Side-chain changes in a minibinder against a PKD domain-containing protein

The target was a PKD domain-containing protein from Actinomycetota, or possibly one domain of it: MPGEDQHTGEKGAWYVRTCPDGIKLGGDPNKPVATTTQDWVWLTNPPPAALLLPTPAVLAQRAQQLLKLTTPVIASSPRPGLPQLVGVNMWAWLPAGVFTPVSATASVPGESVTATAAPTSVTWNFGDGTSINCAGVGTPFPVGGDPEAASPTCGHTYTHSSGVGGTYTVTATINWNVTWAGAGQTGAFNGMTTTASEQVVVQQSQALVTGG

The starting binder was a helical miniprotein of 76 residues: MVTLKYKGKASPEEQFKLFEKIAEEVEKLKKEKDKEALKKFKEEAEKILEKLGPEINDPYIKYLYKRLKRKLKEDD

Predicted complex (target, then binder):
């Protein structure tokens, strides 16, 4: 055992052996009970490379760590750099290219696992206590559009200003569905997200929004 | 009465502030009941808006521009 000095001065090293099958003897010989065991073994020579293969699930964790999930870029009408007005419909969206699947592969000689992340929805927090979940990237405000129209897909209307010198923090979070496959197995990783934020000023501009 | 200045090539943020300034002065002059100053200011503002209109690229700014032009044509 690595914590005990049983092999001091002896050529070799400690290895962890993972056995997928622990065979229960004395039962039905045609239906062995498979178990997973781990133990420490001392070997004078390195084992063959095939015996050092990580499990598919371990490779899947490496593949997941290699994923380069796309960070959203917040777009809106009014634009984030312009003051947002109380009572005016805000349209929220992401550039279409950020809502695209990505993948990464982890491999060793003789074994390979690929993780694929597919975007499923965007969660918007508008900083005023309001949060919505949009199924896609939203709808860009069209050229010649009517700002009094609400977004058909993803939008918000502020009812309170952010106050003197204040801002609301607007966040857009992409929710990712991450699955993996390889070495004859499949699986999933839950709860993977990417987020961007903007500080927006929300003001009441009665002179601009009244009359007309 | 506020004096308006426009030198062209304003950013959307500058256009927003100009519109806000115009709208606020119109409301101020209406409250003061100075019909001659209001008429003169609206005429000056309309001239500036005619020059600025072709430069507007942002849809939200264009919406505010149209609202402001309607506000300037209201009879007081």
């Amino acid at each position: 055992m690595p914590g005990e000095d049983q092999h001091t001065g002896e050529k070799g090293a400690w290895y962890v052996r993972t056995c997928p099958d622990g065979i229960k003897l004395g039962g039905d010989p045609n239906k062995p009970v498979a178990t997973t065991t781990q133990d420490w073994v001392w070997l004078t020579n390195p084992p063959p490379a095939a015996l050092l293969l990580p499990t598919p699930a371990v490779l899947a964790q490496r593949a997941q760590q290699l994923l380069k999930l796309t960070t959203p870029v917040i777009a809106s009408s009014p634009r984030p750099g312009l003051p947002q007005l109380v009572g005016v419909n805000m349209w929220a969206w992401l550039p279409a290219g950020v809502f695209t699947p990505v993948s990464a592969t982890a491999s060793v000689p003789g074994e390979s696992v690929t993780a694929t992340a597919a975007p499923t929805s965007v969660t918007w927090n508008f900083g005023d206590g309001t949060s919505i979940n949009c199924a896609g990237v939203g709808t860009p405000f069209p050229v010649g559009g009517d700002p009094e129209a609400a977004s058909p897909t993803c939008g918000h209307t502020y009812t309170h200003s952010s106050g003197v010198g204040g801002t609301y923090t607007v966040t857009a979070t992409i929710n990712w569905n991450v699955t993996w496959a390889g070495a004859g197995q499949t699986g999933a990783f839950n709860g993977m997200t990417t987020t961007a934020s903007e500080q927006v000023v929300v003001q009441q501009s009665q002179a601009l929004v009244t009359g007309g | 009465m506020v004096t308006l200045k426009y030198k062209g090539k304003a950013s959307p943020e500058e256009q927003f502030k100009l519109f806000e300034k115009i709208a606020e002065e119109v409301e101020k002059l209406k409250k003061e009941k100075d019909k001659e100053a209001l008429k003169k200011f609206k005429e000056e503002a309309e001239k500036i808006l005619e020059k600025l209109g072709p430069e507007i690229n942002d849809p939200y700014i264009k919406y505010l521009y149209k609202r402001l032009k309607r506000k300037l044509k209201e009879d007081d």

All structures and outcomes here came from computation, and no experiment has verified them.

The site comprised three stretches of the target, mostly loop: Ser77 to Val88, rich in proline and leucine; Phe141 to Glu148, ending in acidic residues; and the tail from Gln203 onward, with a short helix at Gln206 to Leu208. The binder met it mainly through its first and third helices. Below, residues numbered above 76 are the target's, and the rest are the binder's unless stated. Each design was made from, and compared with, the best so far, called the working design.

Tyr60Phe/Ile61Leu improved predicted binding relative to the starting binder. Tyr60 had rested on Pro78 and Leu85, whereas Phe60 lay against Pro78, Val88 and Pro147. Leu61 kept the contact with Leu82. Dropping the hydroxyl plausibly suited these nonpolar surroundings, though either mutation could have been responsible. This became the working design.

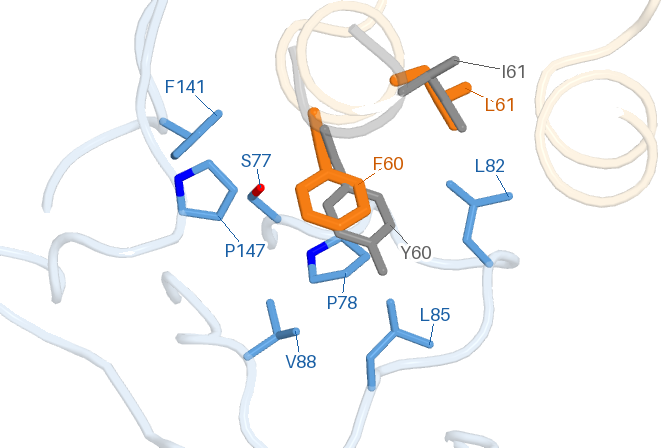
Tyr60Phe/Ile61Leu near Pro78, Leu82, Val88 and Pro147, with old side chains gray, new ones orange and target residues blue. Here and below, any dashes link polar atoms that lie close in one sampled model; the text goes by what most predictions agree on, which may be fewer bonds.

The predicted affinity of Tyr63Leu/Arg67Thr was severely compromised. Arg67 had hydrogen-bonded to the backbone of Leu208, Val209 and Thr210, but the short threonine merely touched Thr210. Leu63 kept Pro147 and traded Asp146 for Glu148 and Thr210. Losing both an aromatic face and a long hydrogen-bond donor may explain the drop.

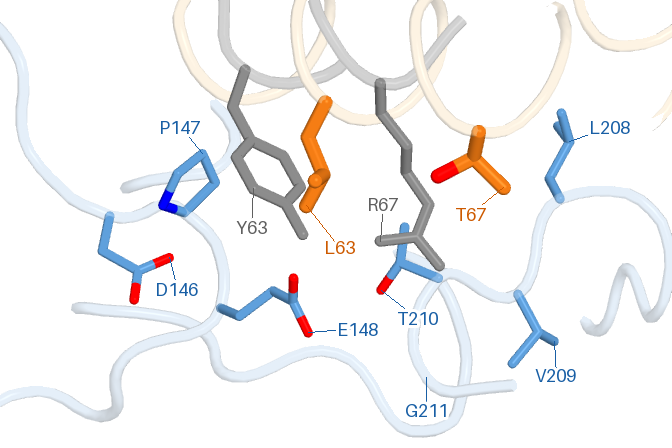
Tyr63Leu/Arg67Thr beside Asp146 to Glu148 and Leu208 to Gly211.

Glu13Ala/Glu24Lys/Phe60Trp/Lys71Glu hurt binding in the model. Ala13 nearly lost Leu82, Glu71 gave up a faint contact with the tail, and Lys24 stayed peripheral. Trp60 reached Leu82 and Leu85 but left Val88, so the larger ring may have fitted less well.

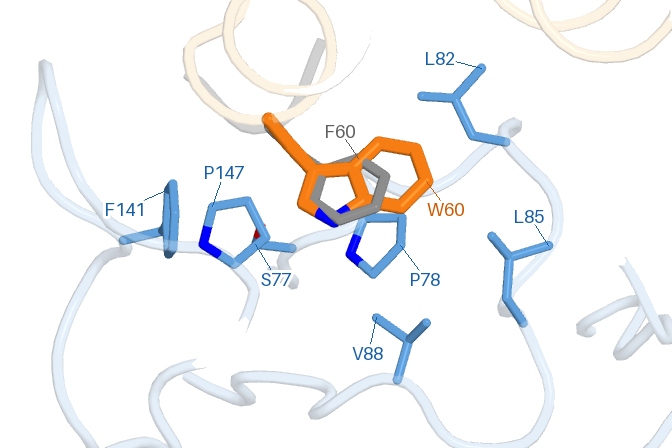
Phe60Trp among Pro78, Leu82, Leu85, Val88 and Pro147.

The Asp58Phe/Arg70Gln variant was expected to bind far less avidly than the working design, and it could not be placed reliably on the target. Asp58 had only grazed Arg79, and Arg70 had no stable partner, so contacts explained little. Perhaps the aspartate supported the start of the third helix.

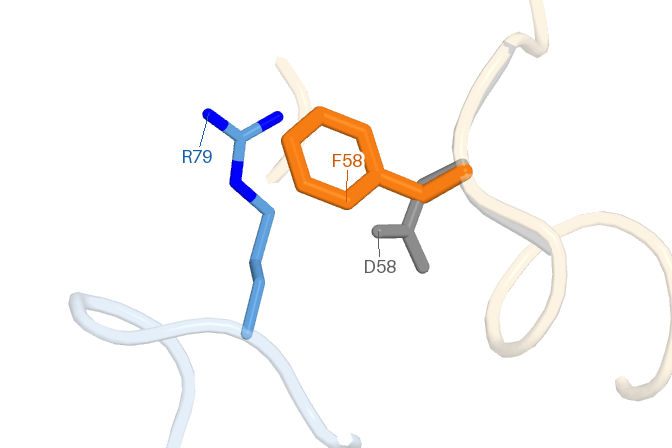
Asp58Phe near Arg79, with the variant overlaid on the working design's pose.

Introduced into the binder, Phe16Met/Phe60Ser/Leu61Thr/Arg67Met gave a much lower predicted affinity, with no dependable binding position. It removed two aromatic rings, a leucine that met Leu82 and the arginine's hydrogen-bond donors. Phe16 alone had covered Leu82, Pro83, Leu85 and Leu208, but no single loss could be blamed.

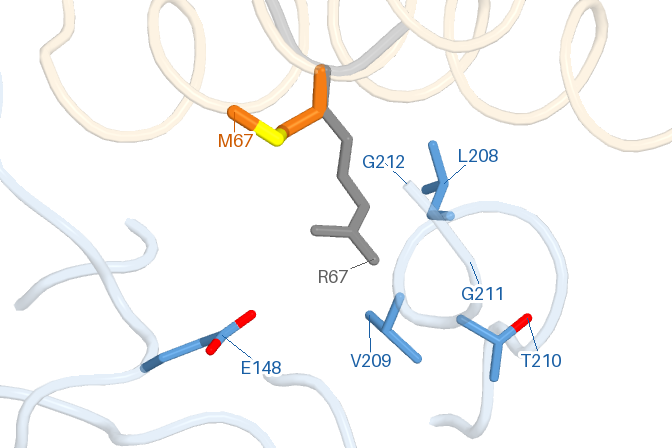
Arg67Met near Glu148 and Leu208 to Gly212, overlaid on the working design's pose.

Arg70Ile/Glu74Ser did essentially nothing to predicted binding and was not kept. Neither old side chain had held the target steadily; Ile70 did not either, and Ser74 only brushed Gly212. This tolerance suggested that Asp58Phe had been the more damaging partner of Arg70Gln.

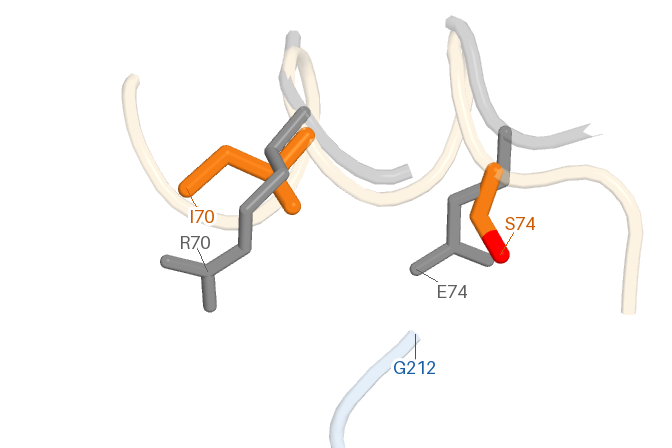
Arg70Ile/Glu74Ser near Gly212.

For Ala23Val/Phe60Asn, computed affinity fell sharply, and the binder's placement became uncertain. Ala23 had sat against Ala207 and Leu208, where a branched side chain might not fit. Asparagine was probably a poor substitute for a ring among prolines and valine.

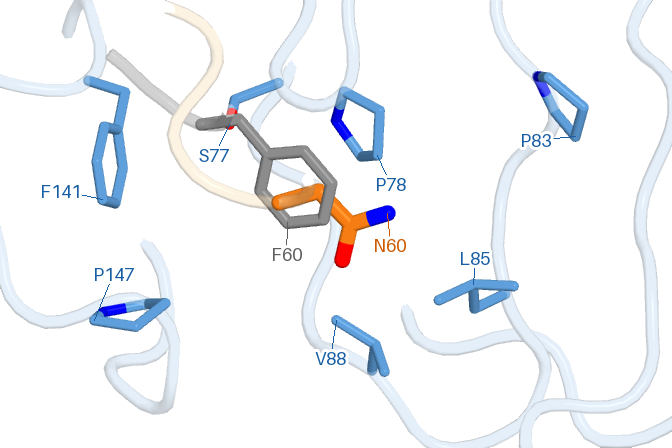
Phe60Asn near Pro78, Leu85, Val88 and Pro147.

When modelled, Glu24Ile/Phe60Trp/Arg67Leu/Lys71Arg weakened binding. Leu67 could not replace the arginine's hydrogen bonds to the tail, although Arg71 added one to the Ala207 backbone. Ile24 remained marginal, and Trp60 again exchanged Val88 for Leu85. Changes at either 60 or 67 could account for the loss.

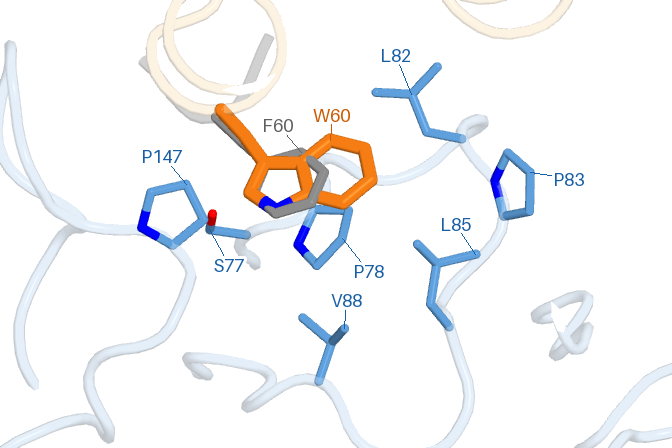
Phe60Trp beside Pro78, Leu85, Val88 and Pro147.

The Leu4Val/Glu13Gln/Tyr63Trp/Leu68Val variant was predicted to bind more avidly than the working design, and replaced it. Trp63 kept the tyrosine's packing on Asp146 and Pro147 and added a hydrogen bond to Asp146. An indole offers both a broad face for proline and an NH donor, making it the likeliest contributor, though it was not tested alone. Gln13 still met Leu82, Val68 grazed Leu208, and Val4 lay outside the interface.

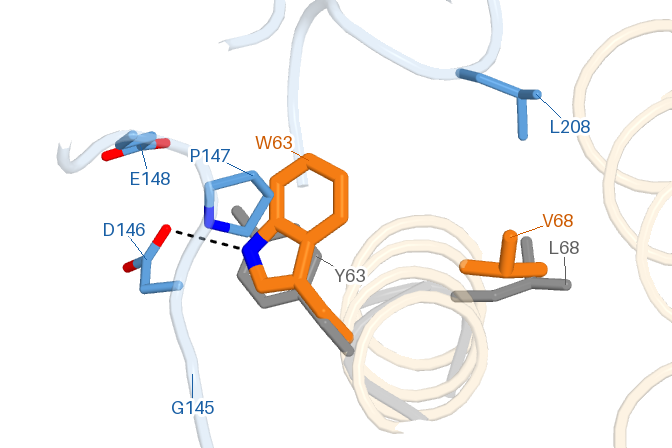
Tyr63Trp/Leu68Val near Asp146, Pro147 and Leu208.

With Phe16Gln/Ala23Ser, the binder's computed affinity was greatly reduced, and it docked differently. Gln16 abandoned the phenylalanine's leucine and proline partners for a hydrogen bond to the target's Arg62, while Ser23 lost Ala207 and Leu208. The first helix apparently needed a nonpolar face to stay at this site.

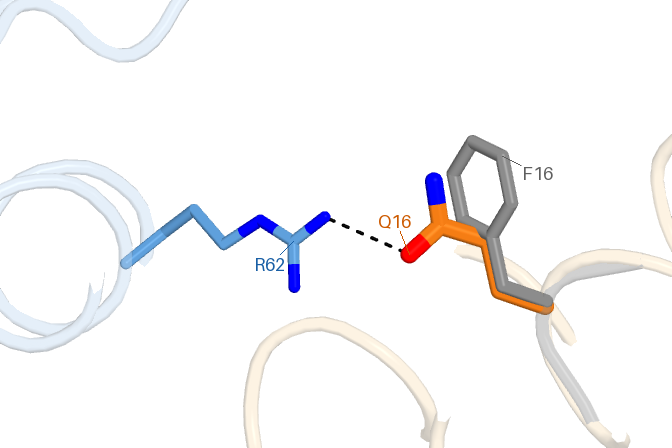
Phe16Gln near the target's Arg62, with the old binder overlaid on the new pose.

The predicted effect of Glu20Asp/Phe60Ile was a large reduction in binding. The pose shifted, and the shorter Asp20 bonded to the Gln206 backbone instead of Gln203, losing Leu208. Ile60 still touched Pro78 and Pro147, but perhaps less closely than a flat ring.

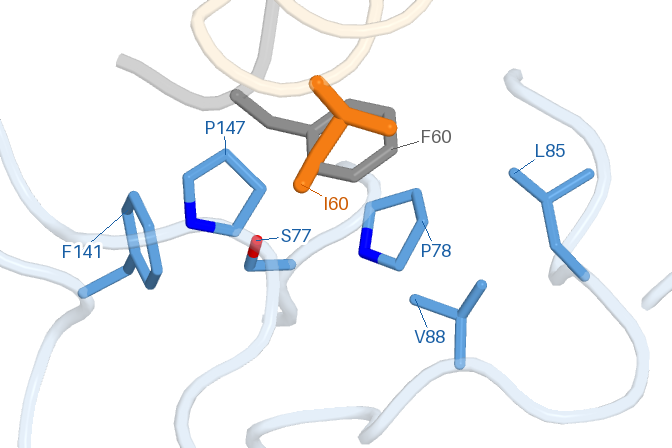
Phe60Ile near Pro78, Leu85 and Pro147.

Modelled affinity for Phe19Leu/Arg67Lys was about unaltered, so the working design stayed. Position 19 barely reached Leu208 with either residue. Lys67 lost the salt bridge to Glu148 and the hydrogen bonds to Leu208 and Val209, yet packed along the tail and still bonded to the Gly211 backbone. A long, positive side chain seemed sufficient.

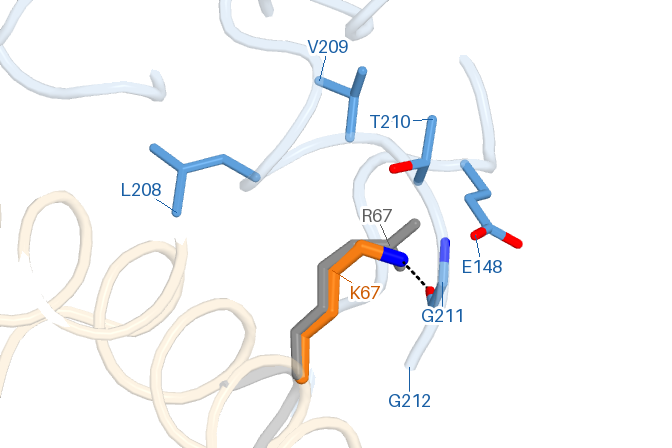
Arg67Lys near Glu148 and Leu208 to Gly211.

Phe16Tyr/Glu20Asp/Glu24Ile/Pro59Leu was computed to hurt binding. Tyr16 gained a hydrogen bond to Gln203 but lost Leu82, and Asp20 switched from Gln203 to Ser205. Ile24 hardly touched the target. Leu59 kept the proline's contacts with Phe141, Pro142 and Val143, though without its rigidity. No one cause stood out.

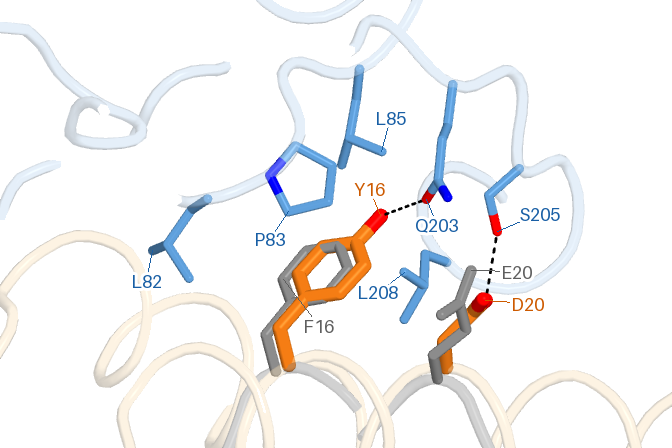
Phe16Tyr/Glu20Asp near Leu82, Gln203, Ser205 and Leu208.

The Phe19Met/Leu64Phe variant was likely, by prediction, to bind more tightly, and became the working design. Leu64 had touched Leu208, whereas Phe64 bridged Leu85 and Ala207, two separate stretches of the target. The pose shifted, and Glu20 left Gln203 and Leu208 to hydrogen-bond with Ser205 and the Gln206 backbone. Met19 made no lasting contact, which pointed to the new ring as the probable cause.

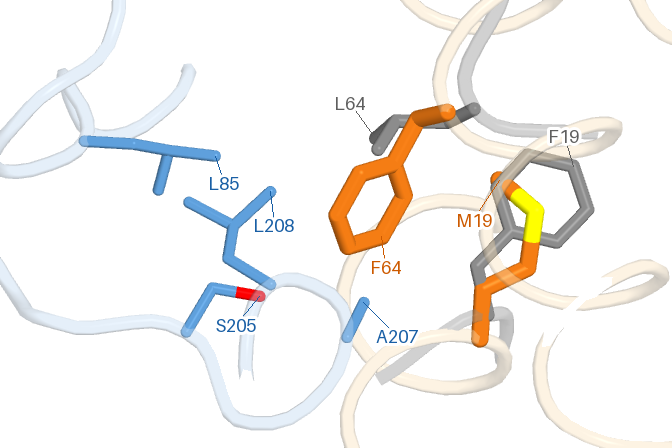
Phe19Met/Leu64Phe near Leu85, Ala207 and Leu208.

Once introduced, Glu20Asp/Leu49Met/Glu50Lys/Phe60Ile left predicted affinity much poorer. Asp20 kept its bond to Ser205 but not to Gln206, and Ile60 lost Leu85. Positions 49 and 50, on the second helix, were away from the target, so the shortened acid and missing ring were again the likelier culprits.

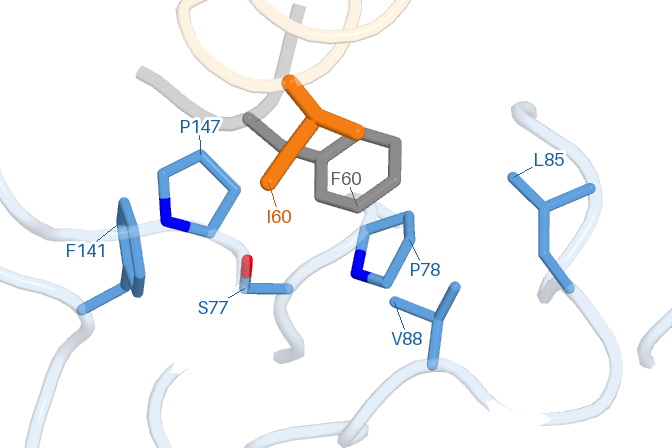
Phe60Ile beside Pro78, Leu85 and Pro147.

What Glu20Lys/Pro59Ala did to modelled binding was reduce it. Lys20 bonded to Gln203 in place of Ser205 and Gln206. Ala59 retained Phe141 but lost Pro142 and Val143, presumably being too small to cover that loop.

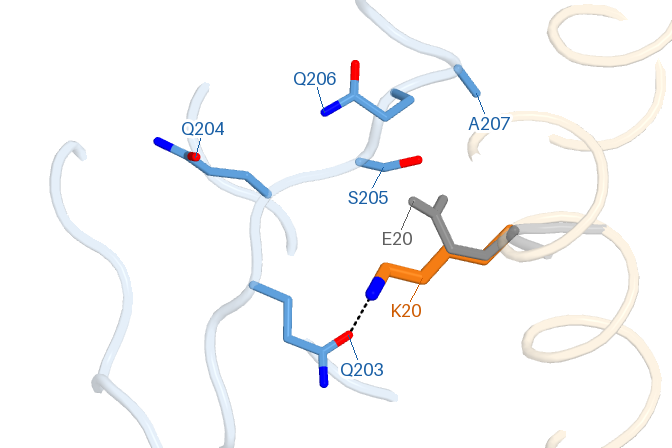
Glu20Lys beside Gln203, Ser205 and Gln206.

The expected affinity of Glu20Arg/Pro59Thr/Phe60Ile/Trp63Pro was badly compromised, and no trustworthy complex emerged. The mutations reversed the charge facing Ser205 and removed three rings that had packed on the Phe141 to Pro147 loop. A proline at 63 may also have distorted the third helix.

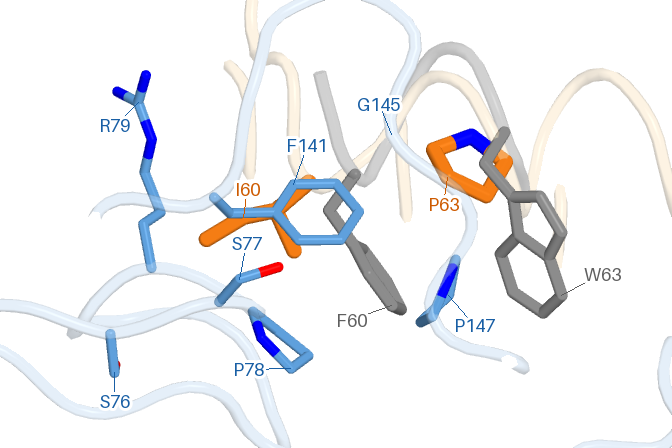
Phe60Ile/Trp63Pro near Pro78, Phe141 and Pro147, overlaid on the working design's pose.

Val4Thr/Ile48Val/Phe60Tyr/Phe64Leu hurt predicted binding. Positions 4 and 48 had no steady contacts before or after. The other mutations restored starting residues: Tyr60 lost Leu85, and Leu64 left Leu85 and Ala207 for Leu208. The pose shifted and Glu20 returned to Gln203, supporting the idea that position 64 governed how the tail was held.

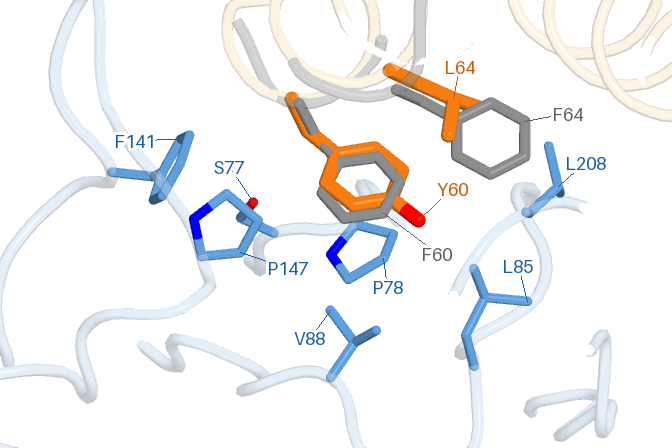
Phe60Tyr/Phe64Leu near Pro78, Leu85, Pro147 and Leu208.

The best design carried Leu4Val/Glu13Gln/Phe19Met/Tyr60Phe/Ile61Leu/Tyr63Trp/Leu64Phe/Leu68Val. It was predicted to bind far better than the starting binder, with a confidently modelled interface.

Its sequence was: MVTVKYKGKASPQEQFKLMEKIAEEVEKLKKEKDKEALKKFKEEAEKILEKLGPEINDPFLKWFYKRVKRKLKEDD

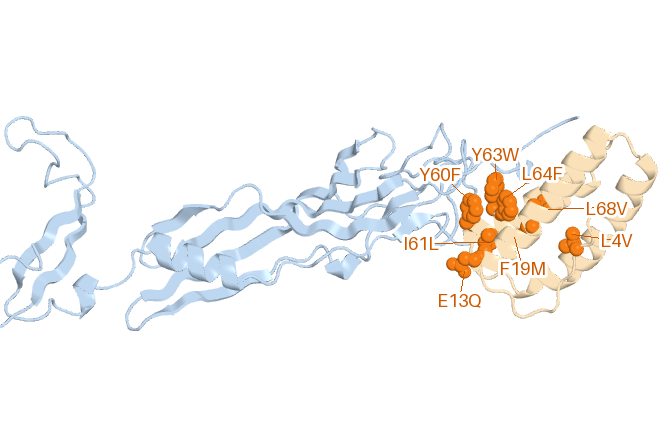
The whole complex, with the target pale blue, the binder pale orange and side chains that differ from the start as orange spheres.

The predictions favored an aromatic cluster on the target's prolines and leucines: Phe16 against Pro83 and Leu85, Phe60 among Pro78, Leu85 and Pro147, Phe64 between Leu85 and Ala207, and Trp63 on Pro147 with a hydrogen bond to Asp146. Around it, they favored Pro59 on Phe141 to Val143, Leu61 on Leu82 and a small Ala23 against the tail helix. The preferred polar residues were a full-length glutamate at 20 for Ser205 and Gln206, an aspartate at 58 beside Arg79, and arginine or lysine at 67 along the tail. Positions 19, 70 and 74 appeared tolerant.

Because mutations came in groups, these preferences remained inferences. The predictions argued against replacing Phe16 or Phe60, especially with small or polar residues, against shortening Glu20 or reversing its charge, and against uncharged residues at 67 or a proline within the third helix.